Scientist: What surface does this minibinder cover on its target, a bacterial anti-sigma factor antagonist?

The target sequence is MASQPPRRRRLEVEDIGDIAVVNFVDKKILDEQNIQMIGDDLFRLVDELGRRKVLLNFGNVEFMSSAALGKLITLHRKLQAVQGKLVLCKIAKDILDVFKITKLDKILTIFPDEQAGLQGF

The 74-residue starting binder is SIKETVELLFRFFAAQGGFENDEQAREVLRLLLRAADGEVTVDEAIEAAERSGNDHIVAFALVGALLILYDQNQ

Structure prediction before any mutation:
């Protein structure tokens, strides 16, 4: 008996020029299966679809597991390896505070909104 | 300092993943601190984290490794 396929769409991707603008469907990125599926879809943008400019819009994300930070770092490194760029925007204050405490805000390119993020490439 | 930052990162990930007293997680922390001193590579910390099978510990190792490498290239 074949297993049911997992729920497909975790990301909404819109092209603005050569920039892949990614919005998250889920408000809570906590479940391990959801995190793995999100990571796989993000990595496919680079590894299979050849996207080099990726903007992640966190406007819908209210909570995020620390395991999801690992996926973000992996995506960052994948884009660096192909001379691409990762930009983040609209990160909730509680999450942004963690980035500031750990100095991830010095390494990751973060803007307050999507318009600013689009100009950051 | 970068070592203080890695220790803060450990506390954040440990609180979220419930691994404050996990020996594998503490080994990863120790390896990252040694990597910050140049004694080992960050890859050793990542490999130790991967052996744990715990995605939260792996995430800690990846973020910590990135911060150490960034600091060493400044």
């Amino acid at each position: 008996m074949a297993s049911q396929p997992p729920r497909r769409r975790r990301l909404e991707v819109e092209d603005i020029g050569d920039i892949a603008v990614v919005n998250f469907v889920d408000k809570k990125i906590l479940d391990e299966q959801n995190i793995q599926m999100i990571g796989d879809d993000l990595f496919r943008l680079v590894d299979e679809l050849g996207r080099r400019k990726v903007l992640l819009n966190f406007g819908n994300v209210e909570f995020m597991s620390s395991a999801a930070l690992g996926k973000l770092i992996t995506l960052h490194r994948k884009l660096q390896a192909v001379q691409g760029k990762l930009v983040l925007c609209k990160i909730a204050k509680d999450i942004l505070d963690v980035f500031k405490i750990t100095k991830l805000d010095k390494i990751l390119t973060i803007f307050p909104d999507e318009q600013a993020g689009l100009q950051g490439f | 300092s970068i070592k203080e930052t890695v220790e803060l990162l450990f506390r954040f990930f440990a609180a979220q993943g419930g691994f404050e007293n996990d020996e594998q997680a503490r080994e990863v922390l120790r390896l990252l601190l040694r990597a910050a001193d140049g004694e080992v590579t960050v890859d050793e910390a990542i490999e130790a984290a991967e052996r744990s099978g715990n995605d939260h510990i792996v995430a800690f190792a990846l973020v910590g490794a990135l911060l150490i490498l960034y600091d060493q290239n400044q």

Colleague: It covers a mostly helical face, where nonpolar side chains lie among polar and charged ones. All structures and outcomes here come from a computer model's assessment of the interface, not from measurement. Each round makes one edit to the reference, meaning the best design so far.

Scientist: What happens with Leu62 to Tyr, in the binder's fourth helix?

Colleague: Predicted affinity falls. Leu62 lies against target Gly70, where the lack of a side chain lets a neighbor come close. The tyrosine variant cannot be placed reliably on the target, so I can only infer that a rigid ring fits this spot poorly. Leucine stays.

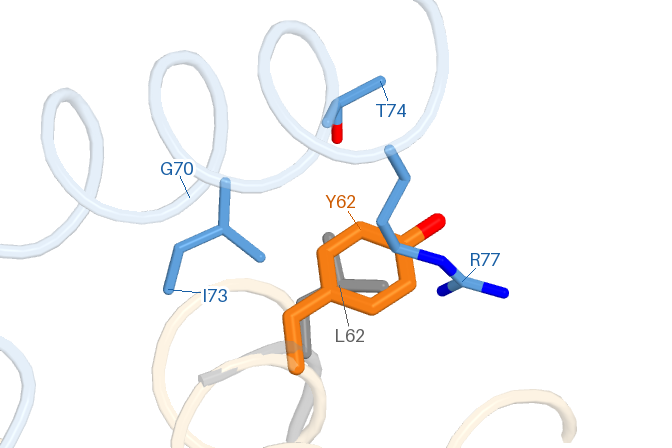
Binder Leu62 to Tyr, with the old side chain in gray, the new one in orange, and target Gly70, Ile73, Thr74 and Arg77 in blue. Dashes in these pictures mark polar contacts in a single prediction; the text follows the consensus of the predictions, so the two can differ.

Scientist: And binder Leu69 to Met, farther along that helix?

Colleague: The modelled interaction is about as strong as before. The leucine only grazes target Arg77, and methionine finds no lasting partner. Binder Leu62 picks up a contact with target Ile73, but the reference is unchanged.

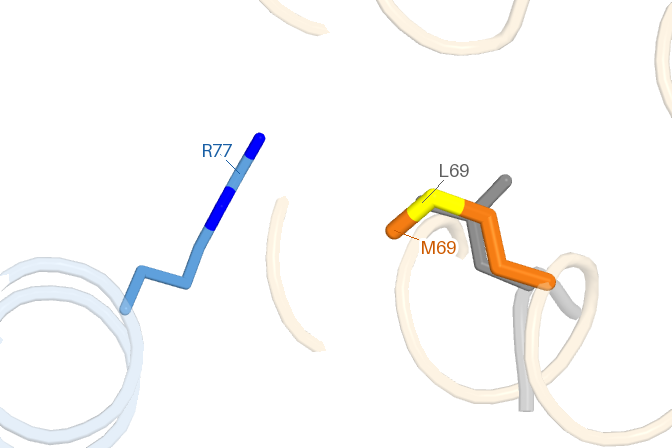
Binder Leu69 to Met, beside target Arg77.

Scientist: What about Leu69 to Lys at the same binder position?

Colleague: That variant is predicted to bind worse and is set aside. Its placement is uncertain, but a positive charge near target Arg77 could be repelled. A position that makes little contact can still do harm.

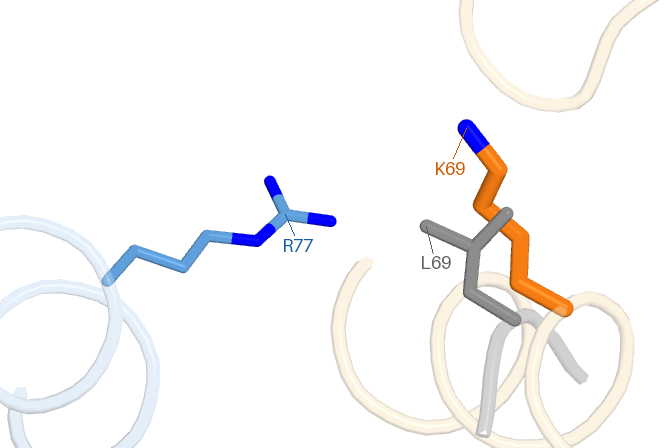
Binder Leu69 to Lys, beside target Arg77.

Scientist: How does Thr5 to Arg fare, in the binder's first helix?

Colleague: Predicted affinity decreases, so threonine remains. Thr5 brushes target Lys103, while the arginine variant has no dependable bound arrangement. Bringing a long, positive side chain toward a lysine is a plausible cause.

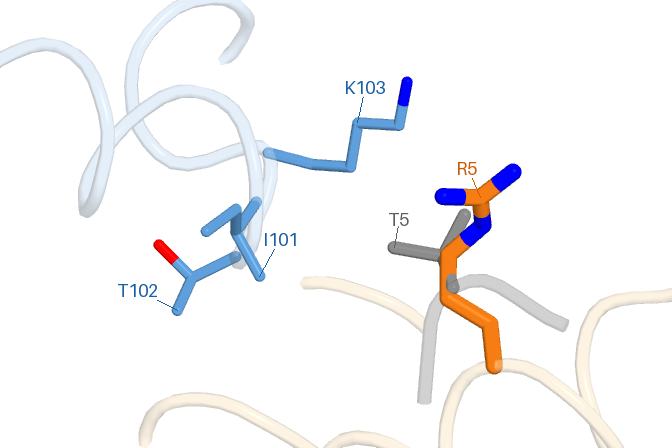
Binder Thr5 to Arg, with target Ile101, Thr102 and Lys103.

Scientist: What does the round with binder His56 to Phe show?

Colleague: Predicted affinity holds about level. His56, in the fourth helix, hydrogen-bonds to target Ser66 and rests on target Ala67. Phenylalanine keeps only the packing, which suggests that this hydrogen bond is dispensable when a ring still fills the space. The reference keeps histidine.

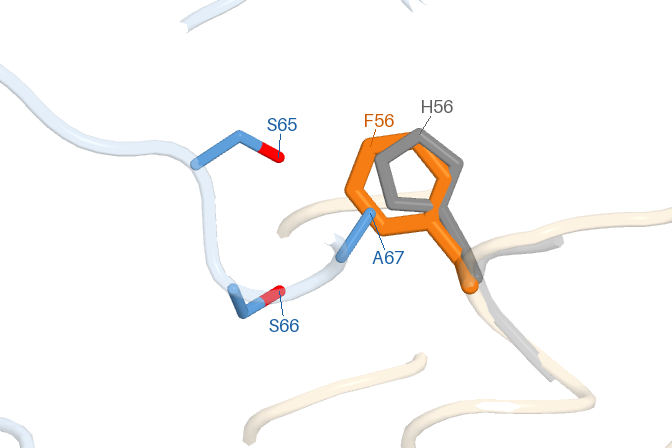
Binder His56 to Phe, with target Ser65, Ser66 and Ala67.

Scientist: And one helical turn along, binder Ala59 to Gln?

Colleague: The modelled interaction gets weaker. Alanine's methyl group sits against target Ala67, and with glutamine the model cannot settle on a complex. The helices probably approach too closely for a longer, polar side chain, and alanine is retained.

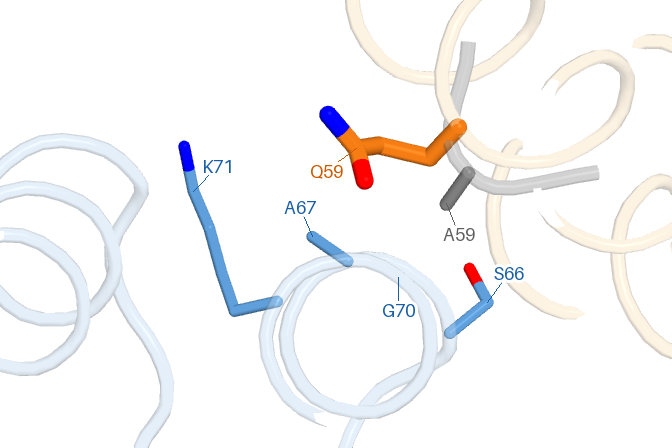
Binder Ala59 to Gln, with target Ser66, Ala67, Gly70 and Lys71.

Scientist: Near the binder's C terminus, what comes of Tyr70 to Gln?

Colleague: It is inferior by the score and is dropped. Tyr70 leans on target Ile107, whereas the glutamine variant gives no trustworthy geometry. A broad ring likely covers that nonpolar side chain better than an amide can.

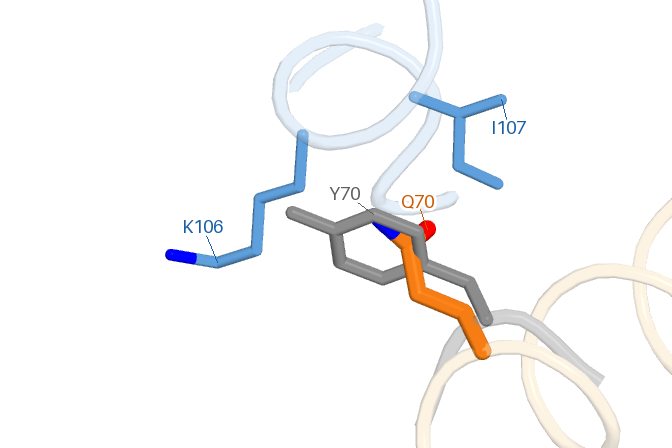
Binder Tyr70 to Gln, with target Lys106 and Ile107.

Scientist: What about Asp55 to Gln, early in the binder's fourth helix?

Colleague: Predicted affinity rises sharply. Asp55 holds a negative charge close to target Glu32, which is also negative. Neutral glutamine instead hydrogen-bonds to the backbone of Glu32 and packs against both that residue and target Ile35. Elsewhere, binder Phe13 gains contact with target Thr102, and binder Leu62 with target Ile73. Relief of charge repulsion probably explains much of the gain. This variant becomes the reference.

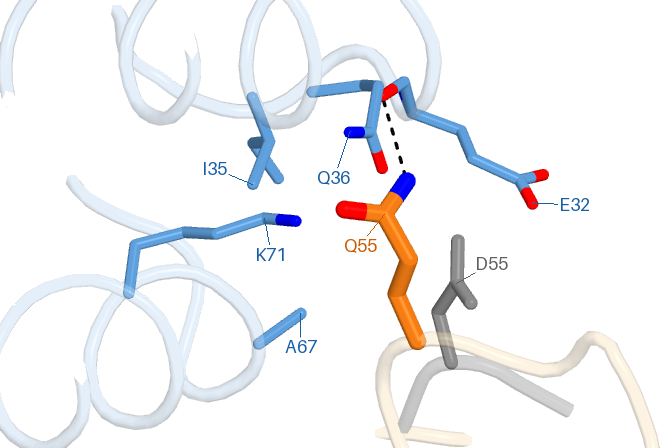
Binder Asp55 to Gln, with target Glu32, Ile35, Gln36, Ala67 and Lys71.

Scientist: With Gln55 in place, what does binder Phe12 to Val do?

Colleague: The modelled interaction gets much weaker. From the first helix, Phe12 spreads over target Val98, Ile101 and Thr102, while valine hardly reaches Val98. Binder Phe13 also loses target Thr102, and a new hydrogen bond from binder Gln16 to the backbone of target Ser66 does not compensate. This patch seems to need a large nonpolar cover, and Phe12 stays.

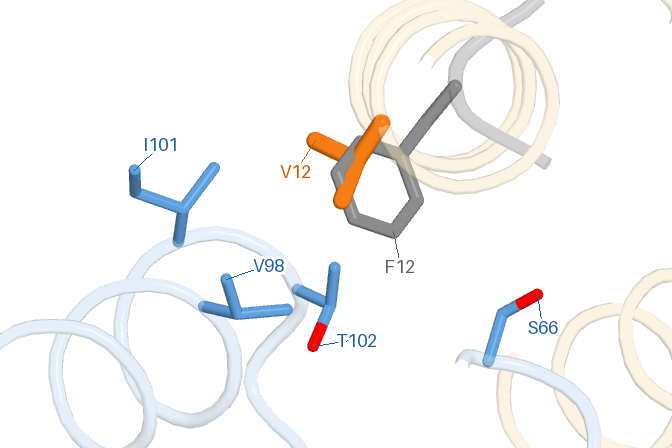
Binder Phe12 to Val, with target Ser66, Val98, Ile101 and Thr102.

Scientist: And its neighbor in the binder, Phe13 to Met?

Colleague: Predicted affinity falls. Phenylalanine touches target Ser66, Leu69 and Thr102, but methionine keeps only Ser66. A flexible chain may fill this space less well than a flat ring. The edit is not kept.

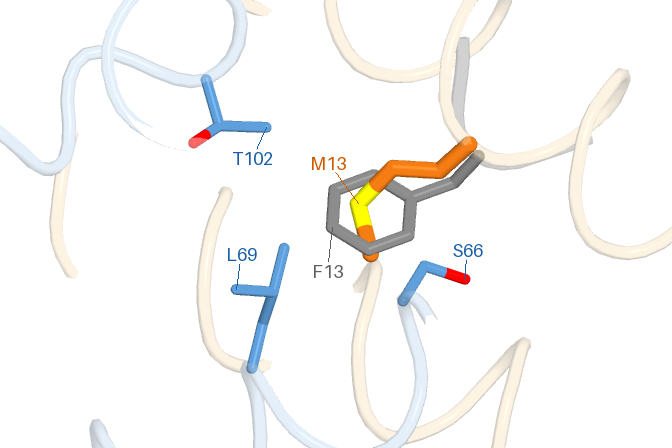
Binder Phe13 to Met, with target Ser66, Leu69 and Thr102.

Scientist: How about Val63 to Lys, midway along the binder's fourth helix?

Colleague: It is predicted to bind far worse, so valine remains. Val63 nestles against target Ile73 and Leu104, and no convincing complex emerges with lysine. Burying a long, charged side chain among those hydrophobic residues would presumably be costly.

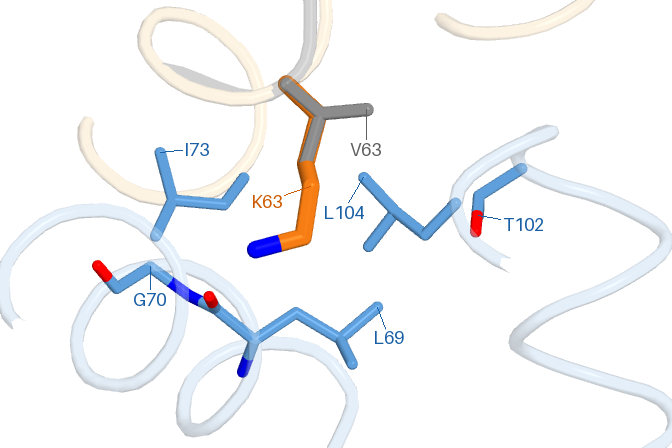
Binder Val63 to Lys, laid onto the earlier design's pose, with target Leu69, Gly70, Ile73, Thr102 and Leu104.

Scientist: What follows from binder Leu67 to Ala, a turn farther on?

Colleague: Predicted affinity decreases. Leu67 lies along target Lys103, in a loop, and alanine makes no consistent contact. Binder Val63 also trades target Leu104 for Thr102. New hydrogen bonds, from binder Gln55 to target Lys71 and binder His56 to target Glu32, do not offset the loss. Alanine seems too short to engage the loop, and the reference stands.

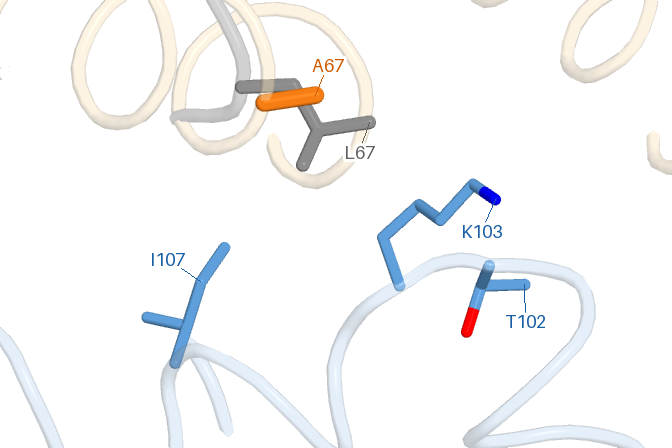
Binder Leu67 to Ala, with target Thr102, Lys103 and Ile107.

Scientist: And next door, binder Leu66 to Ala?

Colleague: The modelled interaction gets stronger. Leucine contacts target Ile73 and Ile107, while alanine keeps just Ile73, so local packing does not explain the gain. Farther off, binder Gln55 swaps its hydrogen bond from the backbone of target Glu32 to the side chain and meets target Ala67. Binder His56 also bonds to Glu32, while binder Val63 loses target Ile73. The smaller residue may let the helix sit differently. Ala66 joins Gln55 in the reference.

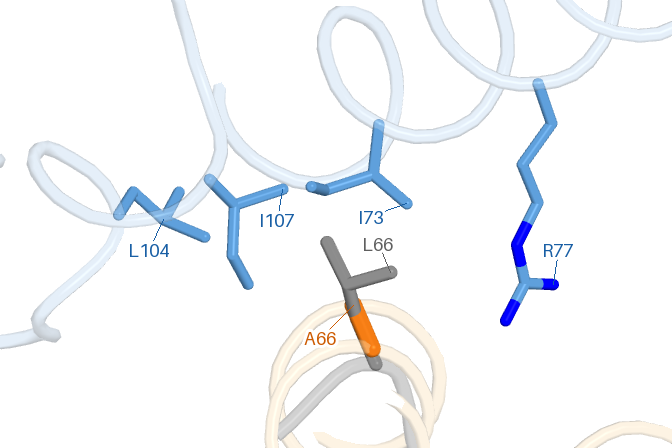
Binder Leu66 to Ala, with target Ile73, Arg77, Leu104 and Ile107.

Scientist: On that reference, how does binder Leu67 to Asn compare?

Colleague: Predicted affinity increases. Leucine's packing against target Lys103 and Ile107 gives way to a hydrogen bond with the backbone of target Thr102. Asp43, in the binder's third helix, also gains a salt bridge to target Arg77, and binder Ala66 reaches target Ile107. Asparagine may succeed because it offers the backbone a polar partner, which alanine's side chain cannot. Asn67 is carried forward.

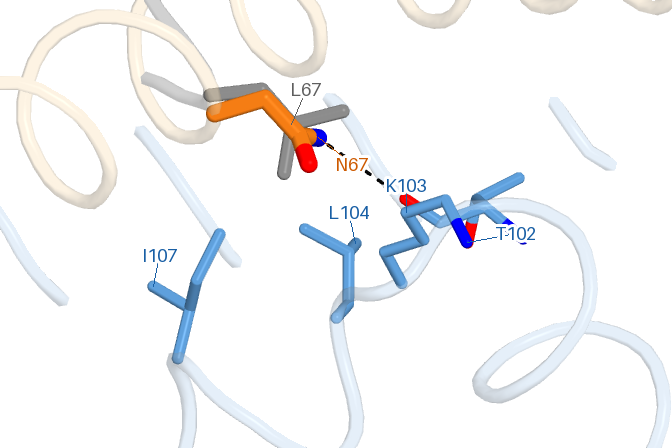
Binder Leu67 to Asn, with target Thr102, Lys103, Leu104 and Ile107.

Scientist: What is the result of binder Val63 to Tyr?

Colleague: Predicted affinity falls steeply, and the edit is discarded. In this reference, valine fits against target Leu69 and Leu104. Tyrosine leaves the binding arrangement unresolved, most likely because its ring and hydroxyl need more room than the site offers.

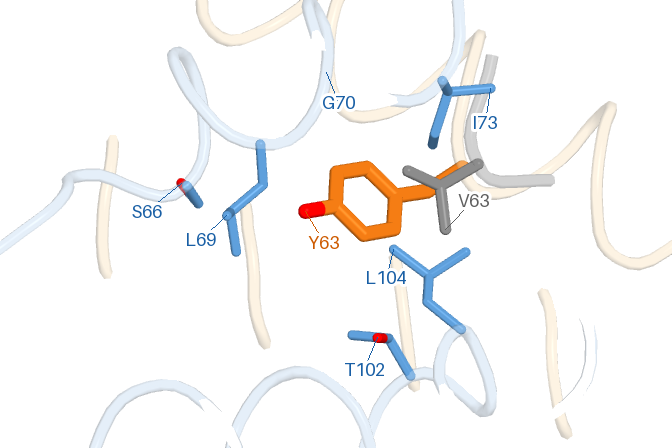
Binder Val63 to Tyr, with target Ser66, Leu69, Gly70, Ile73, Thr102 and Leu104.

Scientist: And the round with binder Leu62 to Met?

Colleague: The two are about equal by the score, so leucine stays. Methionine preserves the contacts with target Gly70 and Ile73 and adds Thr74, without clear benefit. Given the earlier tyrosine result, this site appears to suit nonpolar side chains without a bulky ring.

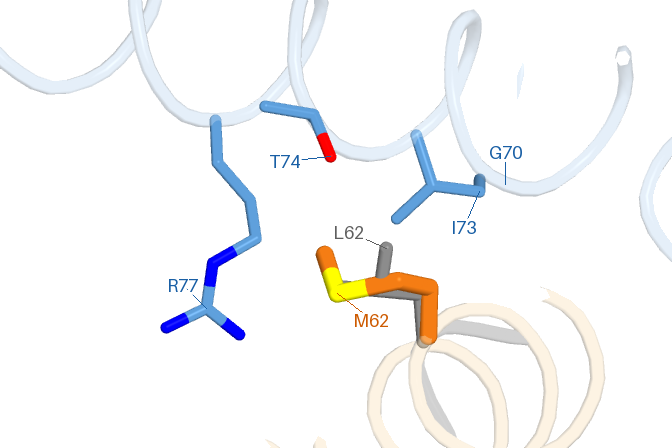
Binder Leu62 to Met, with target Gly70, Ile73, Thr74 and Arg77.

Scientist: What happens with binder Gln55 to Trp?

Colleague: Predicted affinity hardly moves. Glutamine hydrogen-bonds to target Glu32 and touches Ala67, whereas tryptophan lies across target Asp31, Glu32, Ile35 and Ala67. Meanwhile binder His56 loses its hold on Glu32, and binder Phe13 loses target Leu69. Wider packing may balance those losses, and both residues avoid aspartate's negative charge. Gln55 remains.

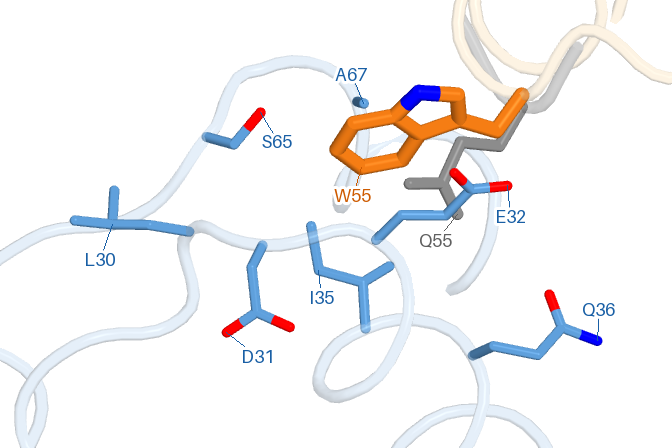
Binder Gln55 to Trp, with target residues including Asp31, Glu32, Ile35 and Ala67.

Scientist: How does binder Phe13 to His turn out?

Colleague: It is predicted to bind about as well. Histidine only skims target Ser66, Leu69 and Thr102, where phenylalanine packs against them. Other contacts shift: binder His56 moves from target Glu32 to Ala67, binder Val63 moves from target Leu69 to Thr102, and binder Gln55 adds packing against Glu32. Ring shape may be what methionine lacks here, though that edit is judged against an earlier reference. Phe13 is retained.

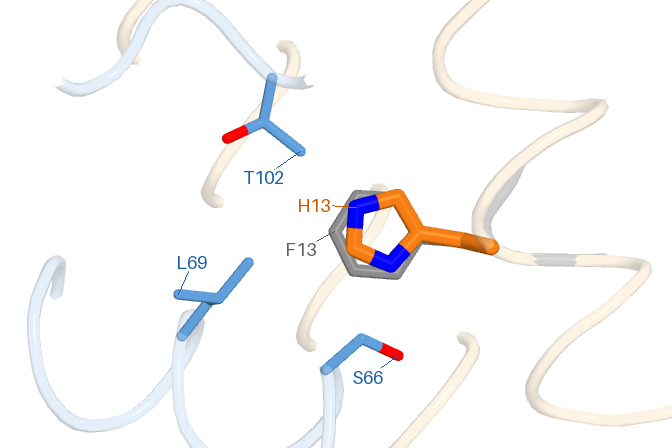
Binder Phe13 to His, with target Ser66, Leu69 and Thr102.

Scientist: And binder Val63 to Thr?

Colleague: The modelled interaction is essentially unchanged in strength. Threonine keeps target Leu104 and exchanges target Leu69 for Thr102, while binder Ala66 loses target Ile73. Unlike lysine and tyrosine, threonine shares valine's small, branched shape, so size seems to matter more than strict hydrophobicity. The reference keeps valine.

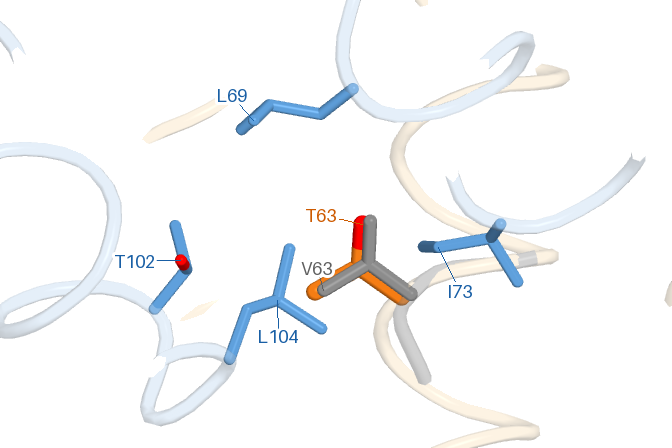
Binder Val63 to Thr, with target Leu69, Ile73, Thr102 and Leu104.

Scientist: Which design ranks highest overall?

Colleague: The one combining Asp55 to Gln, Leu66 to Ala and Leu67 to Asn. It is predicted to bind far better than the start, and its interface is modelled with confidence.

Its sequence is SIKETVELLFRFFAAQGGFENDEQAREVLRLLLRAADGEVTVDEAIEAAERSGNQHIVAFALVGAANILYDQNQ

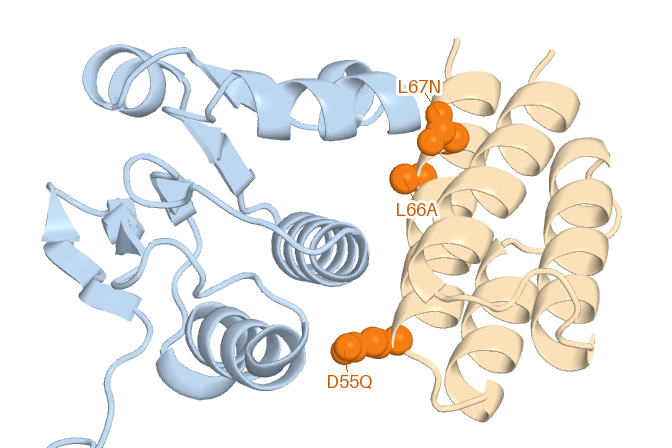
The whole final complex, with the target in pale blue, the binder in pale orange, and the side chains that differ from the start as orange spheres.

Scientist: So what does this target want from a binder?

Colleague: The predictions favor a closely fitted, largely nonpolar center built from the binder's first and fourth helices. On the first, that means a large hydrophobic residue at 12 over target Ile101 and Thr102, and a ring at 13 near target Ser66 and Leu69. On the fourth, it means alanine at 59 against target Ala67, leucine or methionine at 62 over target Gly70, and valine or threonine at 63 beside target Leu104. Alanine is preferred to leucine at binder position 66, and tyrosine to glutamine at 70, both near target Ile107.

Around that center, they favor an uncharged residue at binder position 55, facing target Glu32, and asparagine at 67 to reach the backbone of target Thr102, accompanied by a salt bridge from binder Asp43 to target Arg77. They disfavor shrinking binder Phe12 to valine, trimming 67 to alanine, and crowding 59, 62 or 63. They also weigh against like charges across the interface: an acid facing target Glu32, or a base beside target Arg77 or Lys103.